# Substitutions in a nanobody against a DUF2283 domain-containing protein

The target is a DUF2283 domain-containing protein from Nonomuraea.

Target sequence: MSFPRTAGCPSWCAEPHQEPGRPHFANLDLVEHLDDSDCLVEVNVQQFDGRGVVLVLFTDRDGEISRVEMSQEAAGVVGYILREFDRRGAKEFGHLLFEAAQLLEVTQ

Starting nanobody, numbered sequentially along the chain: QVQLVESGGGLVQAGGSLRLSCAASGFNINRAWVAWYRQAPGKEREWVAAISNLSESLKYADSVKGRFTISRDNAKNTVYLQMNSLKPEDTAVYYCYVRSYLNYWGQGTQVTVSA

A model of the two together, with the target as the first chain:
């Protein structure tokens, strides 16, 4: 099942865009929280007015959401660094951040 | 318009099984994460299970691990919660939740587990 896309909608976007003014958005994956199995960590990509960001959302046991917004460049660098760590969770998180940055990358 | 419609709830005896379904329309779940929450009378809504699209990352609350299984069928745009070995403590209204740019909630389906 697929939804109509507007002109300029990235292929990764999951938003229906039946209304103007909404950002392009997609969840890439959920990441295991190293210290709390009941905490949800998600890596998302968002683009609005041509500006892309990587959003990391932390949902705690009480349902409270904290967010970290990273530029495409920051996500790429941090992701690359974390991929080189041989630690549970960090490597997986690093791969997702790097993938998110690549999805937002624009040919120059 | 995004709509989430839960079904499959009902009355079941302890030890029994139920399968909940959440049919999504107006949104493609293959690029979002989806979850089930539940709310027992007089309690706050609590997270139960979650699944993302791009990997097989499955997460469960400790109280349901080994008994509940979340899954999805992207062709049907539907999320499932298989609930086995049900306990009276599982009695609640179960809500489908889709996380996208906005938070989308279903209207809920009642599950009642009798002793």
């Amino acid at each position: 099942m697929s939804f109509p896309r507007t002109a300029g909608c990235p292929s990764w976007c999951a938003e229906p865009h039946q209304e103007p003014g909404r950002p392009h958005f997609a969840n890439l994956d959920l990441v295991e929280h190293l210290d709390d199995s009941d905490c949800l960590v998600e890596v998302n990509v968002q683009q609005f007015d041509g500006r892309g960001v990587v959003l990391v959302l932390f949902t705690d046991r009480d349902g409270e959401i904290s967010r970290v917004e990273m530029s495409q460049e920051a996500a790429g660098v941090v992701g690359y660094i974390l991929r080189e760590f041989d630690r549970r969770g960090a490597k997986e998180f690093g791969h997702l951040l790097f993938e998110a940055a690549q999805l937002l990358e624009v040919t120059q | 318009q995004v709509q989430l419609v839960e079904s499959g709830g009902g009355l079941v005896q302890a030890g029994g099984s139920l399968r909940l379904s959440c049919a999504a329309s107006g949104f493609n779940i293959n690029r979002a994460w989806v979850a089930w929450y539940r709310q027992a009378p007089g309690k706050e809504r609590e997270w139960v299970a979650a699944i993302s699209n791009l990997s097989e990352s499955l997460k469960y609350a400790d109280s349901v691990k080994g008994r509940f299984t979340i899954s999805r069928d992207n062709a049907k745009n539907t999320v499932y919660l298989q609930m086995n070995s049900l306990k009276p403590e599982d009695t609640a209204v179960y809500y489908c939740y889709v996380r996208s740019y906005l938070n989308y909630w279903g209207q809920g389906t009642q599950v009642t587990v009798s002793a």

Every structure and every verdict on binding below is computed; nothing here has been measured in an experiment.

## R to Y at position 99 and Y to L at position 101

Two CDR3 residues of the starting nanobody, the first baseline, change together: R99 becomes Y and Y101 becomes L. Is predicted binding stronger or weaker?

Result: predicted binding is weaker, and the baseline stays. In it, R99 forms a salt bridge with target E42, while Y101 packs on target E15, P23 and F25 and its backbone hydrogen-bonds to E15. The new side chains have no reliable modelled position, so their contacts cannot be read. A likely factor is the lost positive charge opposite E42, though the pair was tested only together.

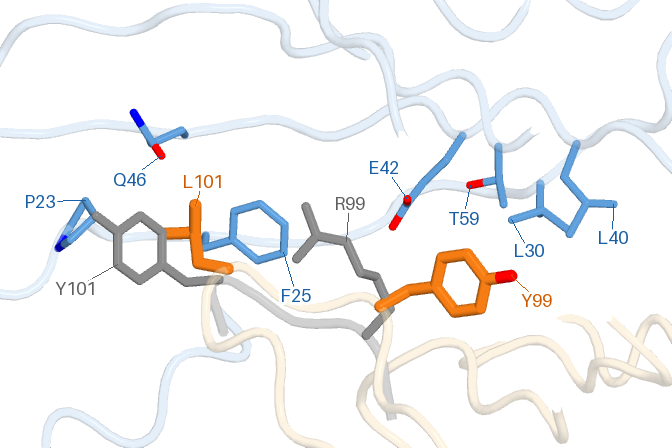
Close-up of R to Y at position 99 and Y to L at position 101, with the old side chains gray, the new ones orange and target residues including E42, P23 and F25 blue. Each close-up shows one of several predicted models, with close polar atoms joined by dashes; the discussion ignores those that don't recur across predictions.

## N to D at position 28, Y to N at position 101 and Y to K at position 104

N28 in CDR1 becomes D, and in CDR3 Y101 becomes N and Y104 becomes K. How does this design compare with the baseline?

Result: it is inferior by the score, so nothing is carried forward. N28 originally packs on target F3 and its side chain hydrogen-bonds to the backbone of M1. Y104 only grazes target R22. The model gives no trustworthy placement for the replacements. One plausible cost is at position 101, where small, polar N cannot supply the aromatic surface that Y offers to P23 and F25.

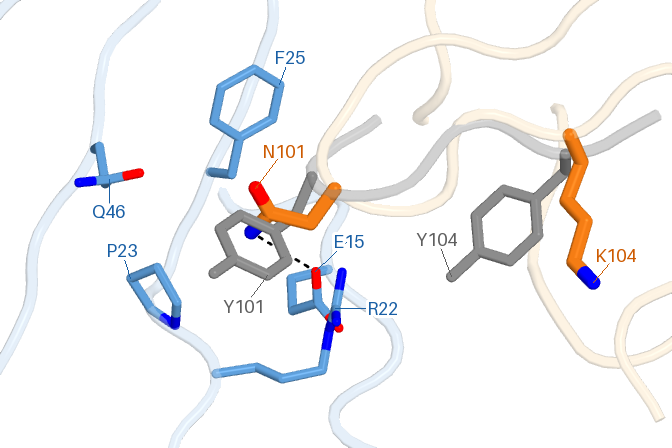
Close-up of Y to N at position 101 and Y to K at position 104, near target E15, R22, P23 and F25.

## G to Y at position 26 and S to T at position 57

G26 in CDR1 becomes Y, a large gain in size, and S57 in CDR2 becomes T, a small one. Does either direction show in the prediction?

Result: the score is essentially unchanged, and the baseline is kept. Y26 makes only the light touches on target F3 and P16 that G26 already made. S57 hydrogen-bonds to target D29, whereas T57 merely brushes L30. The pair seems to be tolerated, perhaps because the added ring finds no firm packing here.

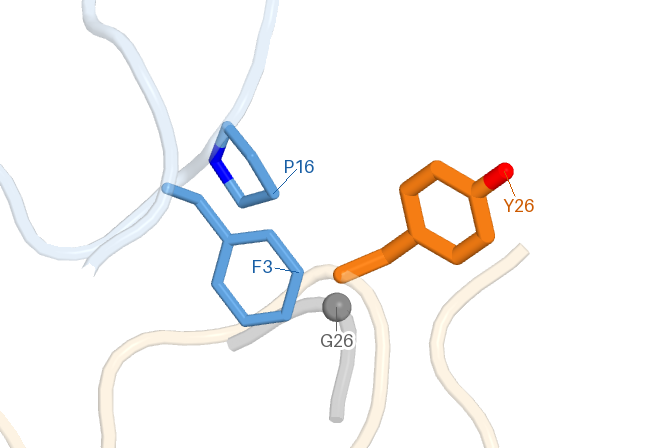
Close-up of G to Y at position 26, beside target F3 and P16.

## L to Y at position 54 and Y to H at position 104

In CDR2, L54 becomes Y; in CDR3, Y104 becomes H. Is the combination advantageous, tolerated or damaging?

Result: it is predicted to be tolerated, with no real change in score, and the baseline remains. Y54 keeps L54's packing on target L28 and adds W12, along with a backbone-to-backbone hydrogen bond to N27. H104 has no steady target contact, but Y104 had little to lose. The extra contacts at position 54 bring no visible gain, and the model does not show why.

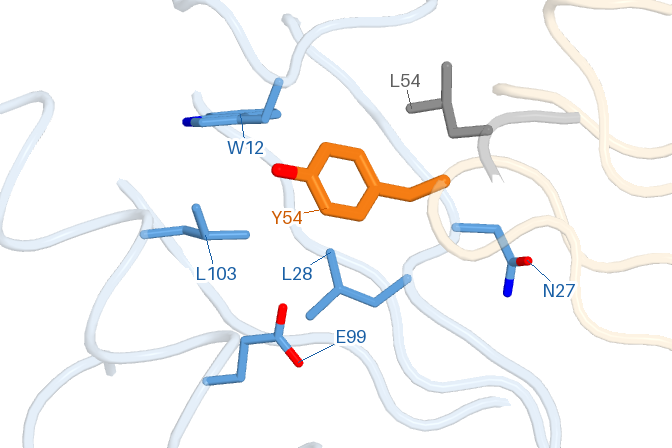
Close-up of L to Y at position 54, with the old binder laid onto the new pose and target W12, N27 and L28 among the residues drawn.

## F to H at position 27 and R to M at position 99

F27 in CDR1 becomes H and R99 in CDR3 becomes M. Does the modelled interface improve or deteriorate?

Result: it deteriorates, and both substitutions are dropped. F27 packs on target P16, and R99 carries the salt bridge with E42. Neither replacement is placed with confidence, so the new contacts stay unknown. M is uncharged and cannot pair with E42, which probably contributes, but the share due to H27 cannot be separated.

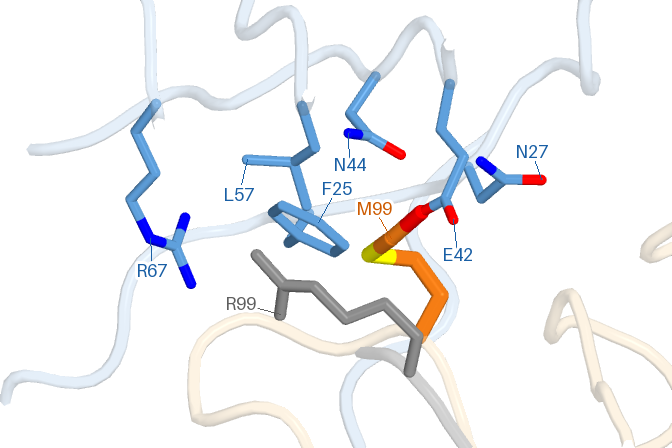
Close-up of R to M at position 99, with target E42, L57 and R67 among the residues drawn.

## F to Y at position 27 and A to Q at position 32

Both substitutions lie in CDR1: F27 becomes Y, and A32 becomes the longer, polar Q. What happens to the score?

Result: it hardly moves, so the baseline is unchanged. Y27 still packs on target P16, which suggests that either aromatic ring serves there. Q32 packs on target A14 and its side chain hydrogen-bonds to A14's backbone, where A32 only grazed N27. Elsewhere, W33 loses its hydrogen bond to E42 and W47 its packing on D38, so gains and losses may cancel.

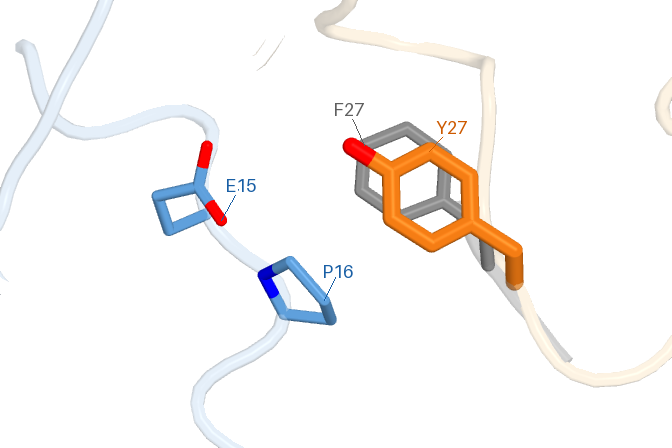
Close-up of F to Y at position 27, with the old binder laid onto the new pose and target E15 and P16 drawn.

## R to N at position 31, L to R at position 54 and R to K at position 99

One substitution falls in each CDR: R31 becomes N in CDR1, L54 becomes R in CDR2, and R99 becomes K in CDR3. Is this design superior or inferior to the baseline?

Result: it is superior by the score, and all three substitutions are carried forward into a new baseline. N31 keeps packing on target A14 but gives up R31's contacts with W12 and N27. R54 trades packing on L28 for a salt bridge with target E99 and a side-chain hydrogen bond to L28's backbone. K99 preserves the salt bridge with E42. The new charge pairing at position 54 is a reasonable explanation, although no single substitution is isolated.

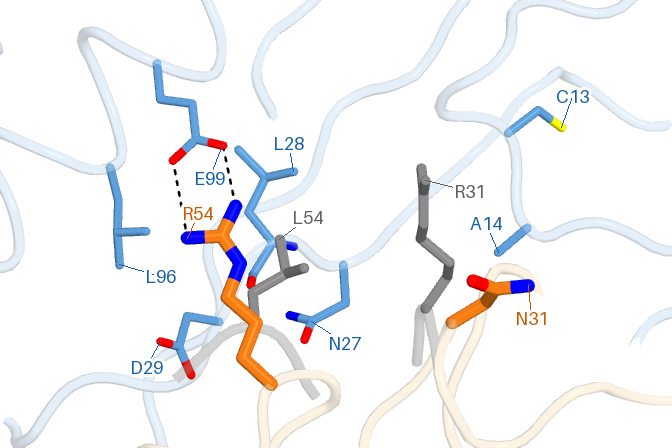
Close-up of L to R at position 54 and R to N at position 31, with target A14, N27, L28 and E99 among the residues drawn.

## W to L at position 33 and S to N at position 55

W33 in CDR1 becomes the smaller L, and S55 in CDR2 becomes N. Does predicted affinity increase or decrease?

Result: it increases, and both substitutions join the baseline. L33 still packs on target N27, L30 and E42, but loses W33's packing on L40 and hydrogen bond to E42. Position 55 has no steady target contact before or after. Nearby, N31 now packs on W12 and its side chain hydrogen-bonds to W12's backbone, while V2 packs on P16. These shifts may help, but the direct contacts alone do not explain the gain.

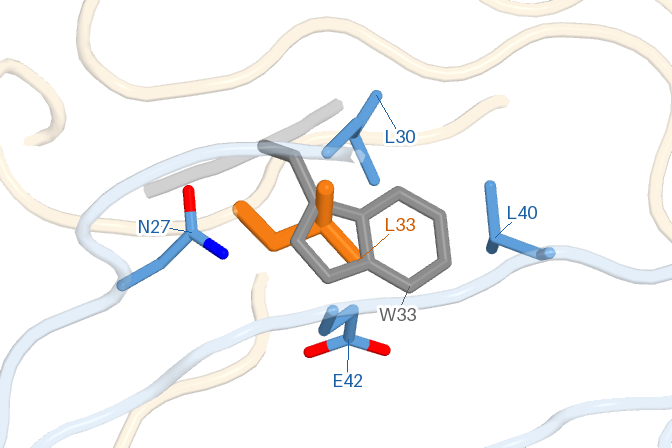
Close-up of W to L at position 33, near target N27, L30, L40 and E42.

## R to K at position 54, S to P at position 100 and Y to G at position 104

R54 in CDR2 becomes K, keeping its charge; in CDR3, S100 becomes P and Y104 becomes G. Can the baseline absorb all this?

Result: no, the design is predicted to be strongly damaging and is set aside. K54 loses the salt bridge with target E99. P100 packs on A14, E15 and F25, but S100's side-chain hydrogen bonds to E15 are gone. G104 has no steady contact, whereas Y104 had come to pack on P16 and hydrogen-bond to E15 and R22. Lost polar contacts are the likeliest cause, with no way to rank them.

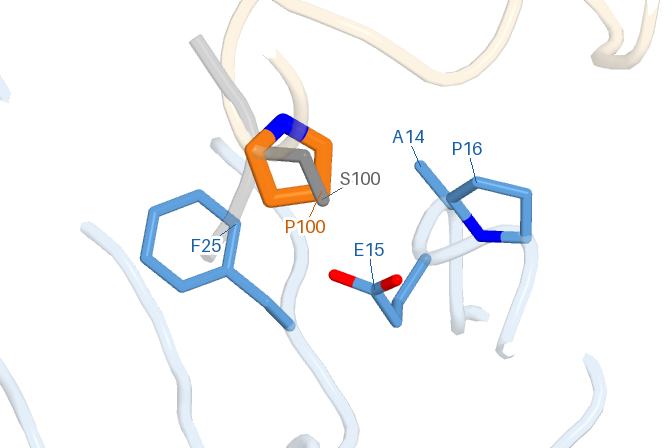
Close-up of S to P at position 100, near target A14, E15, P16 and F25.

## A to Q at position 32, S to V at position 57 and S to M at position 100

A32 in CDR1 becomes Q, S57 in CDR2 becomes V, and S100 in CDR3 becomes M. How does predicted binding respond?

Result: it is weaker, leaving the baseline as it was. V57 exchanges a hydrogen bond to target D29 for packing on L30 and E32. M100 packs on F25 but drops S100's hydrogen bonds to E15, and Q32 only grazes A14. N31 also loses its contacts with W12 and N27. Nonpolar side chains beside acidic D29 and E15 probably make poor substitutes for serine.

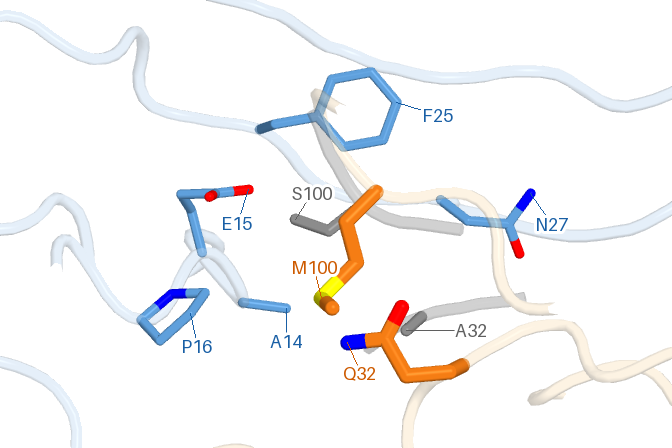
Close-up of S to M at position 100 and A to Q at position 32, with target A14, E15, F25 and N27 among the residues drawn.

## L to I at position 33, I to V at position 51 and K to R at position 99

These substitutions are all conservative: L33 to I in CDR1, I51 to V in CDR2 and K99 to R in CDR3. Are they predicted to be harmless?

Result: no, the design is inferior by the score, and the baseline stands. I33 touches the same target residues as L33, and V51 brushes L30 just as I51 did. R99 forms a salt bridge with E42 but loses K99's packing on F25. N31 loses its W12 contacts. The contacts offer no clear reason; evidently a regained salt bridge is not enough here.

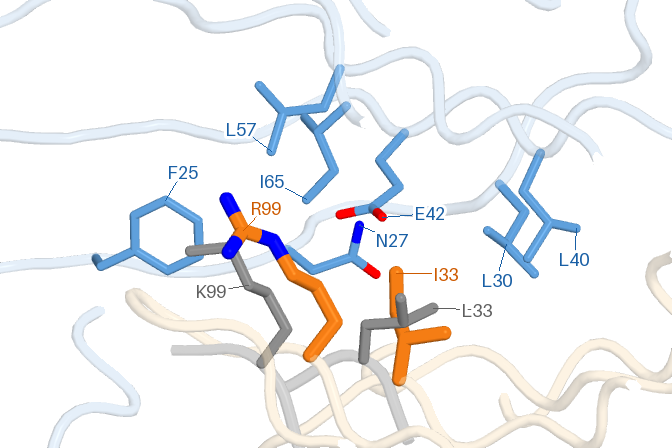
Close-up of L to I at position 33 and K to R at position 99, with target F25, L30 and E42 among the residues drawn.

## L to K at position 33, L to V at position 58 and Y to K at position 104

L33 in CDR1 becomes K, L58 in CDR2 becomes V, and Y104 in CDR3 becomes K. What do two added positive charges do?

Result: predicted affinity decreases sharply, and the baseline is retained. L33 packs on target N27, L30 and E42, L58 only skims L30, and Y104 contacts E15, R22 and P16. None of the new side chains is placed reliably. A charged K where L meets hydrophobic L30 is a probable problem, though the substitutions were not tested apart.

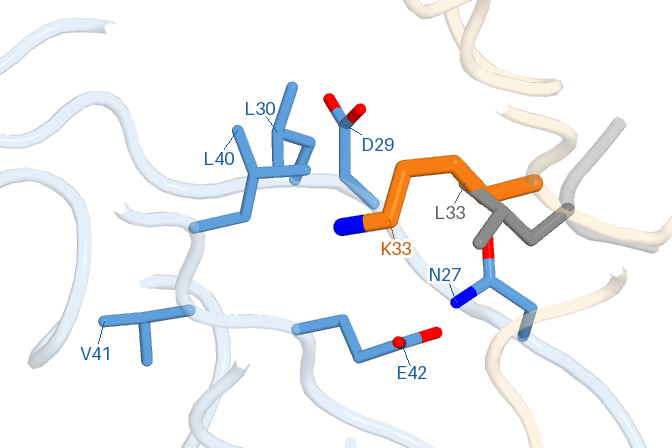
Close-up of L to K at position 33, with target N27, L30 and E42 among the residues drawn.

## G to T at position 26, L to N at position 33 and S to V at position 52

In CDR1, G26 becomes T and L33 becomes N; in CDR2, S52 becomes V. Does the modelled interface hold?

Result: it deteriorates badly, so none of these is kept. G26 makes only light contact with target P16 and Q18, but S52 packs on D29 and L30, next to L33's own site on L30. The model is unsure of all the new positions. Polar N is a doubtful partner for L30, which may be part of the cause.

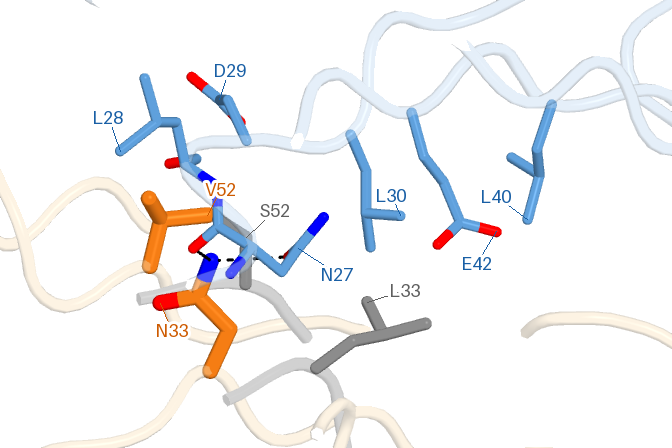
Close-up of L to N at position 33 and S to V at position 52, with target N27, D29, L30 and E42 among the residues drawn.

## S to R at position 52, S to L at position 57 and Y to V at position 101

S52 and S57 in CDR2 become R and L, and Y101 in CDR3 becomes V. Could a new charge near target D29 pay for the other changes?

Result: it does not; the design is far inferior by the score and the baseline holds. R52 does form salt bridges with target D29 and E92. However, L57 loses the hydrogen bond to D29, and V101 loses both its backbone hydrogen bond to E15 and the packing on Q46. W47 also loses hydrogen bonds to the backbones of D38 and D60. The smaller, nonaromatic V probably fills Y101's site less well.

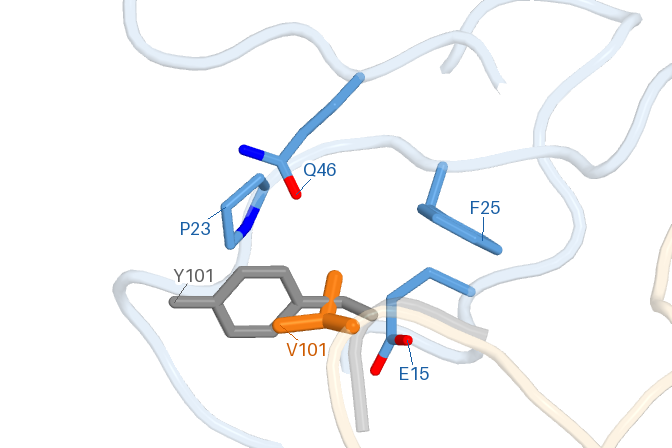
Close-up of Y to V at position 101, near target E15, P23, F25 and Q46.

## L to M at position 33, S to E at position 52 and Y to W at position 101

L33 in CDR1 becomes M, S52 in CDR2 becomes E, and Y101 in CDR3 becomes W, another aromatic. Is this set better suited to the target?

Result: predicted binding is much weaker, and the baseline is unchanged. No reliable pose exists for the new residues, so only the old contacts are informative: S52 sits against target D29 and L30, and Y101 against E15, P23, F25 and Q46. An acidic E next to acidic D29 should be repelled, a likely contributor.

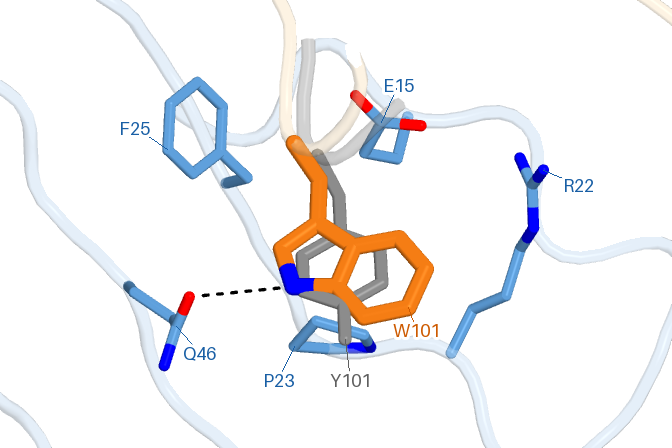
Close-up of Y to W at position 101, with target E15, R22, P23 and F25 among the residues drawn.

## K to S at position 99 and Y to L at position 104

Two CDR3 side chains are replaced: K99 by the short, neutral S, and Y104 by the nonpolar L. What is the predicted effect?

Result: the pair is predicted to be damaging and is not adopted. S99 hydrogen-bonds to target E42 but loses K99's packing on F25. L104 has no steady contact, so Y104's hydrogen bonds to E15 and R22 and its packing on P16 disappear. N31 loses its W12 and N27 contacts too. L cannot hydrogen-bond through its side chain, which may explain part of the drop.

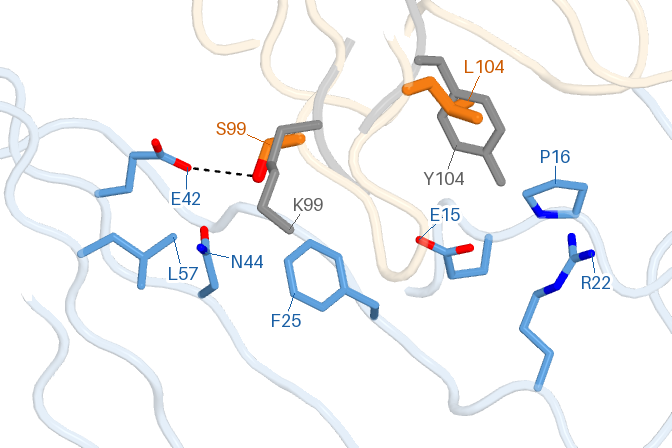
Close-up of K to S at position 99 and Y to L at position 104, with target E15, P16, R22 and E42 among the residues drawn.

## N to M at position 31 and S to M at position 100

N31 in CDR1 and S100 in CDR3, both polar, each become M. Does added hydrophobic surface raise or lower predicted affinity?

Result: it lowers it, and the baseline survives. M31 packs on target A14 but loses N31's contacts with W12 and N27. M100 packs on A14, E15 and P16 but loses the hydrogen bonds to E15. N28 gains contacts with S2 and F3, while F27 loses P16. The likely reason is that M cannot replace the side-chain hydrogen bonds of N and S.

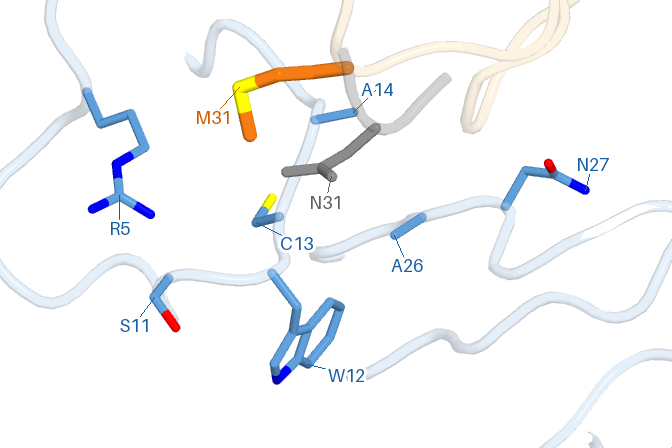
Close-up of N to M at position 31, with target W12, A14 and N27 among the residues drawn.

## G to Y at position 26 and S to G at position 52

G26 in CDR1 becomes Y once more, now in a changed background, and S52 in CDR2 loses its side chain by becoming G. Where does the score go?

Result: the design is superior, and both substitutions enter the baseline. Y26 now packs on target F3. G52 only grazes N27, D29 and L30, where S52 had packed on the latter two. N31's side chain gains a hydrogen bond to the backbone of S11, and Y37 packs on G63. Contact between the aromatic rings of Y26 and F3 may help, but the role of G52 is not isolated.

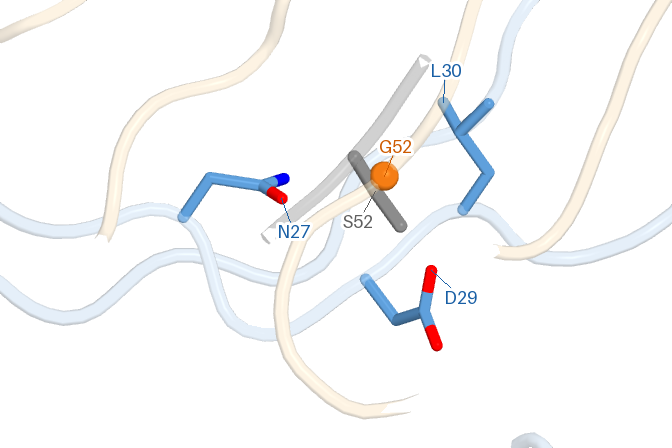
Close-up of S to G at position 52, near target N27, D29 and L30.

## Y to G at position 26 and A to L at position 32

Position 26 in CDR1 returns from Y to G, while A32, also in CDR1, becomes the bulkier L. Is the new baseline surpassed?

Result: no, the score is about the same, and the baseline is kept. G26 gives up the packing on target F3 and only skims P16. L32 packs on A14 and F25, and V2 packs on P16 and Q18. Against that, N31 loses its contacts with S11, W12 and A14. The hydrophobic gain from L32 may offset the losses.

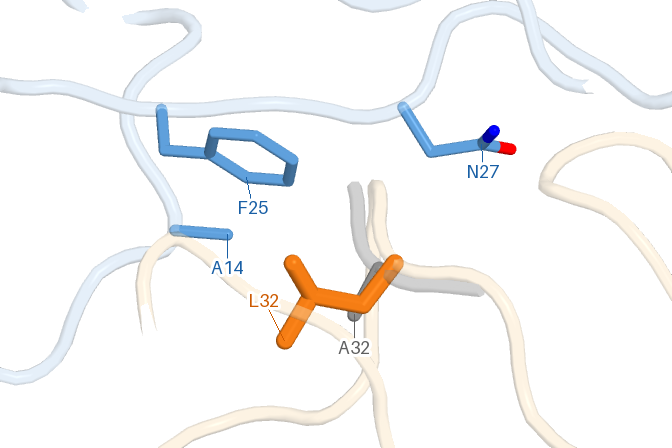
Close-up of A to L at position 32, near target A14, F25 and N27.

## The best design overall

The best design is the one that introduced Y26 and G52, which also carries N31, L33, R54, N55 and K99. It is predicted to be far superior to the starting nanobody, and its modelled interface is held with moderate confidence.

Best sequence: QVQLVESGGGLVQAGGSLRLSCAASYFNINNALVAWYRQAPGKEREWVAAIGNRNESLKYADSVKGRFTISRDNAKNTVYLQMNSLKPEDTAVYYCYVKSYLNYWGQGTQVTVSA

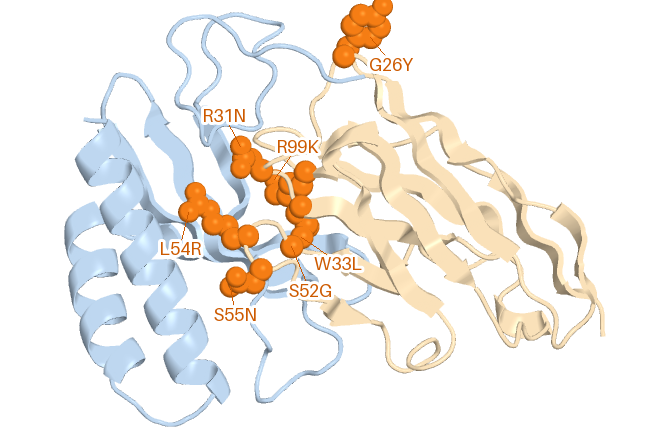
The whole final complex, target pale blue and binder pale orange, with the side chains that differ from the start as orange spheres.

## What this target wants from a binder

The predictions favor a binder whose CDR3 keeps Y at position 101, against target E15, P23 and F25. Every replacement tried there, even aromatic W, came in a losing design, though always with partners. S100 and Y104 complement it with hydrogen bonds to E15. At position 100, P and M never appeared in a winning design; at 104, H was tolerated early on, but G, K and L came only with losses.

In CDR1, the predictions favor an aromatic residue at position 27 against P16, with F and Y seeming interchangeable, and polar N at 31, near W12 and N27. L at 33 faces L30; I, M, N and K all came in weaker designs, so shape may matter as well as polarity. Y at 26 can reach F3, but its benefit appears to depend on the background.

In CDR2, R at 54 suits acidic E99, and the design that replaced it with K fared much worse. S at 57 can hydrogen-bond to D29; T was tolerated, while V and L came with losses. Small G at 52 is favored over V, R or E, even though R formed salt bridges. At position 99, K is the favored choice, but the reason is uncertain, since it ends up packing on L57 rather than pairing with E42.

What to avoid, then, is nonpolar bulk in place of the serines facing D29 and E15, acidic residues beside D29, and polar or charged residues facing L30. A new contact is no guarantee either: several designs gained packing or salt bridges and were still predicted to bind less well.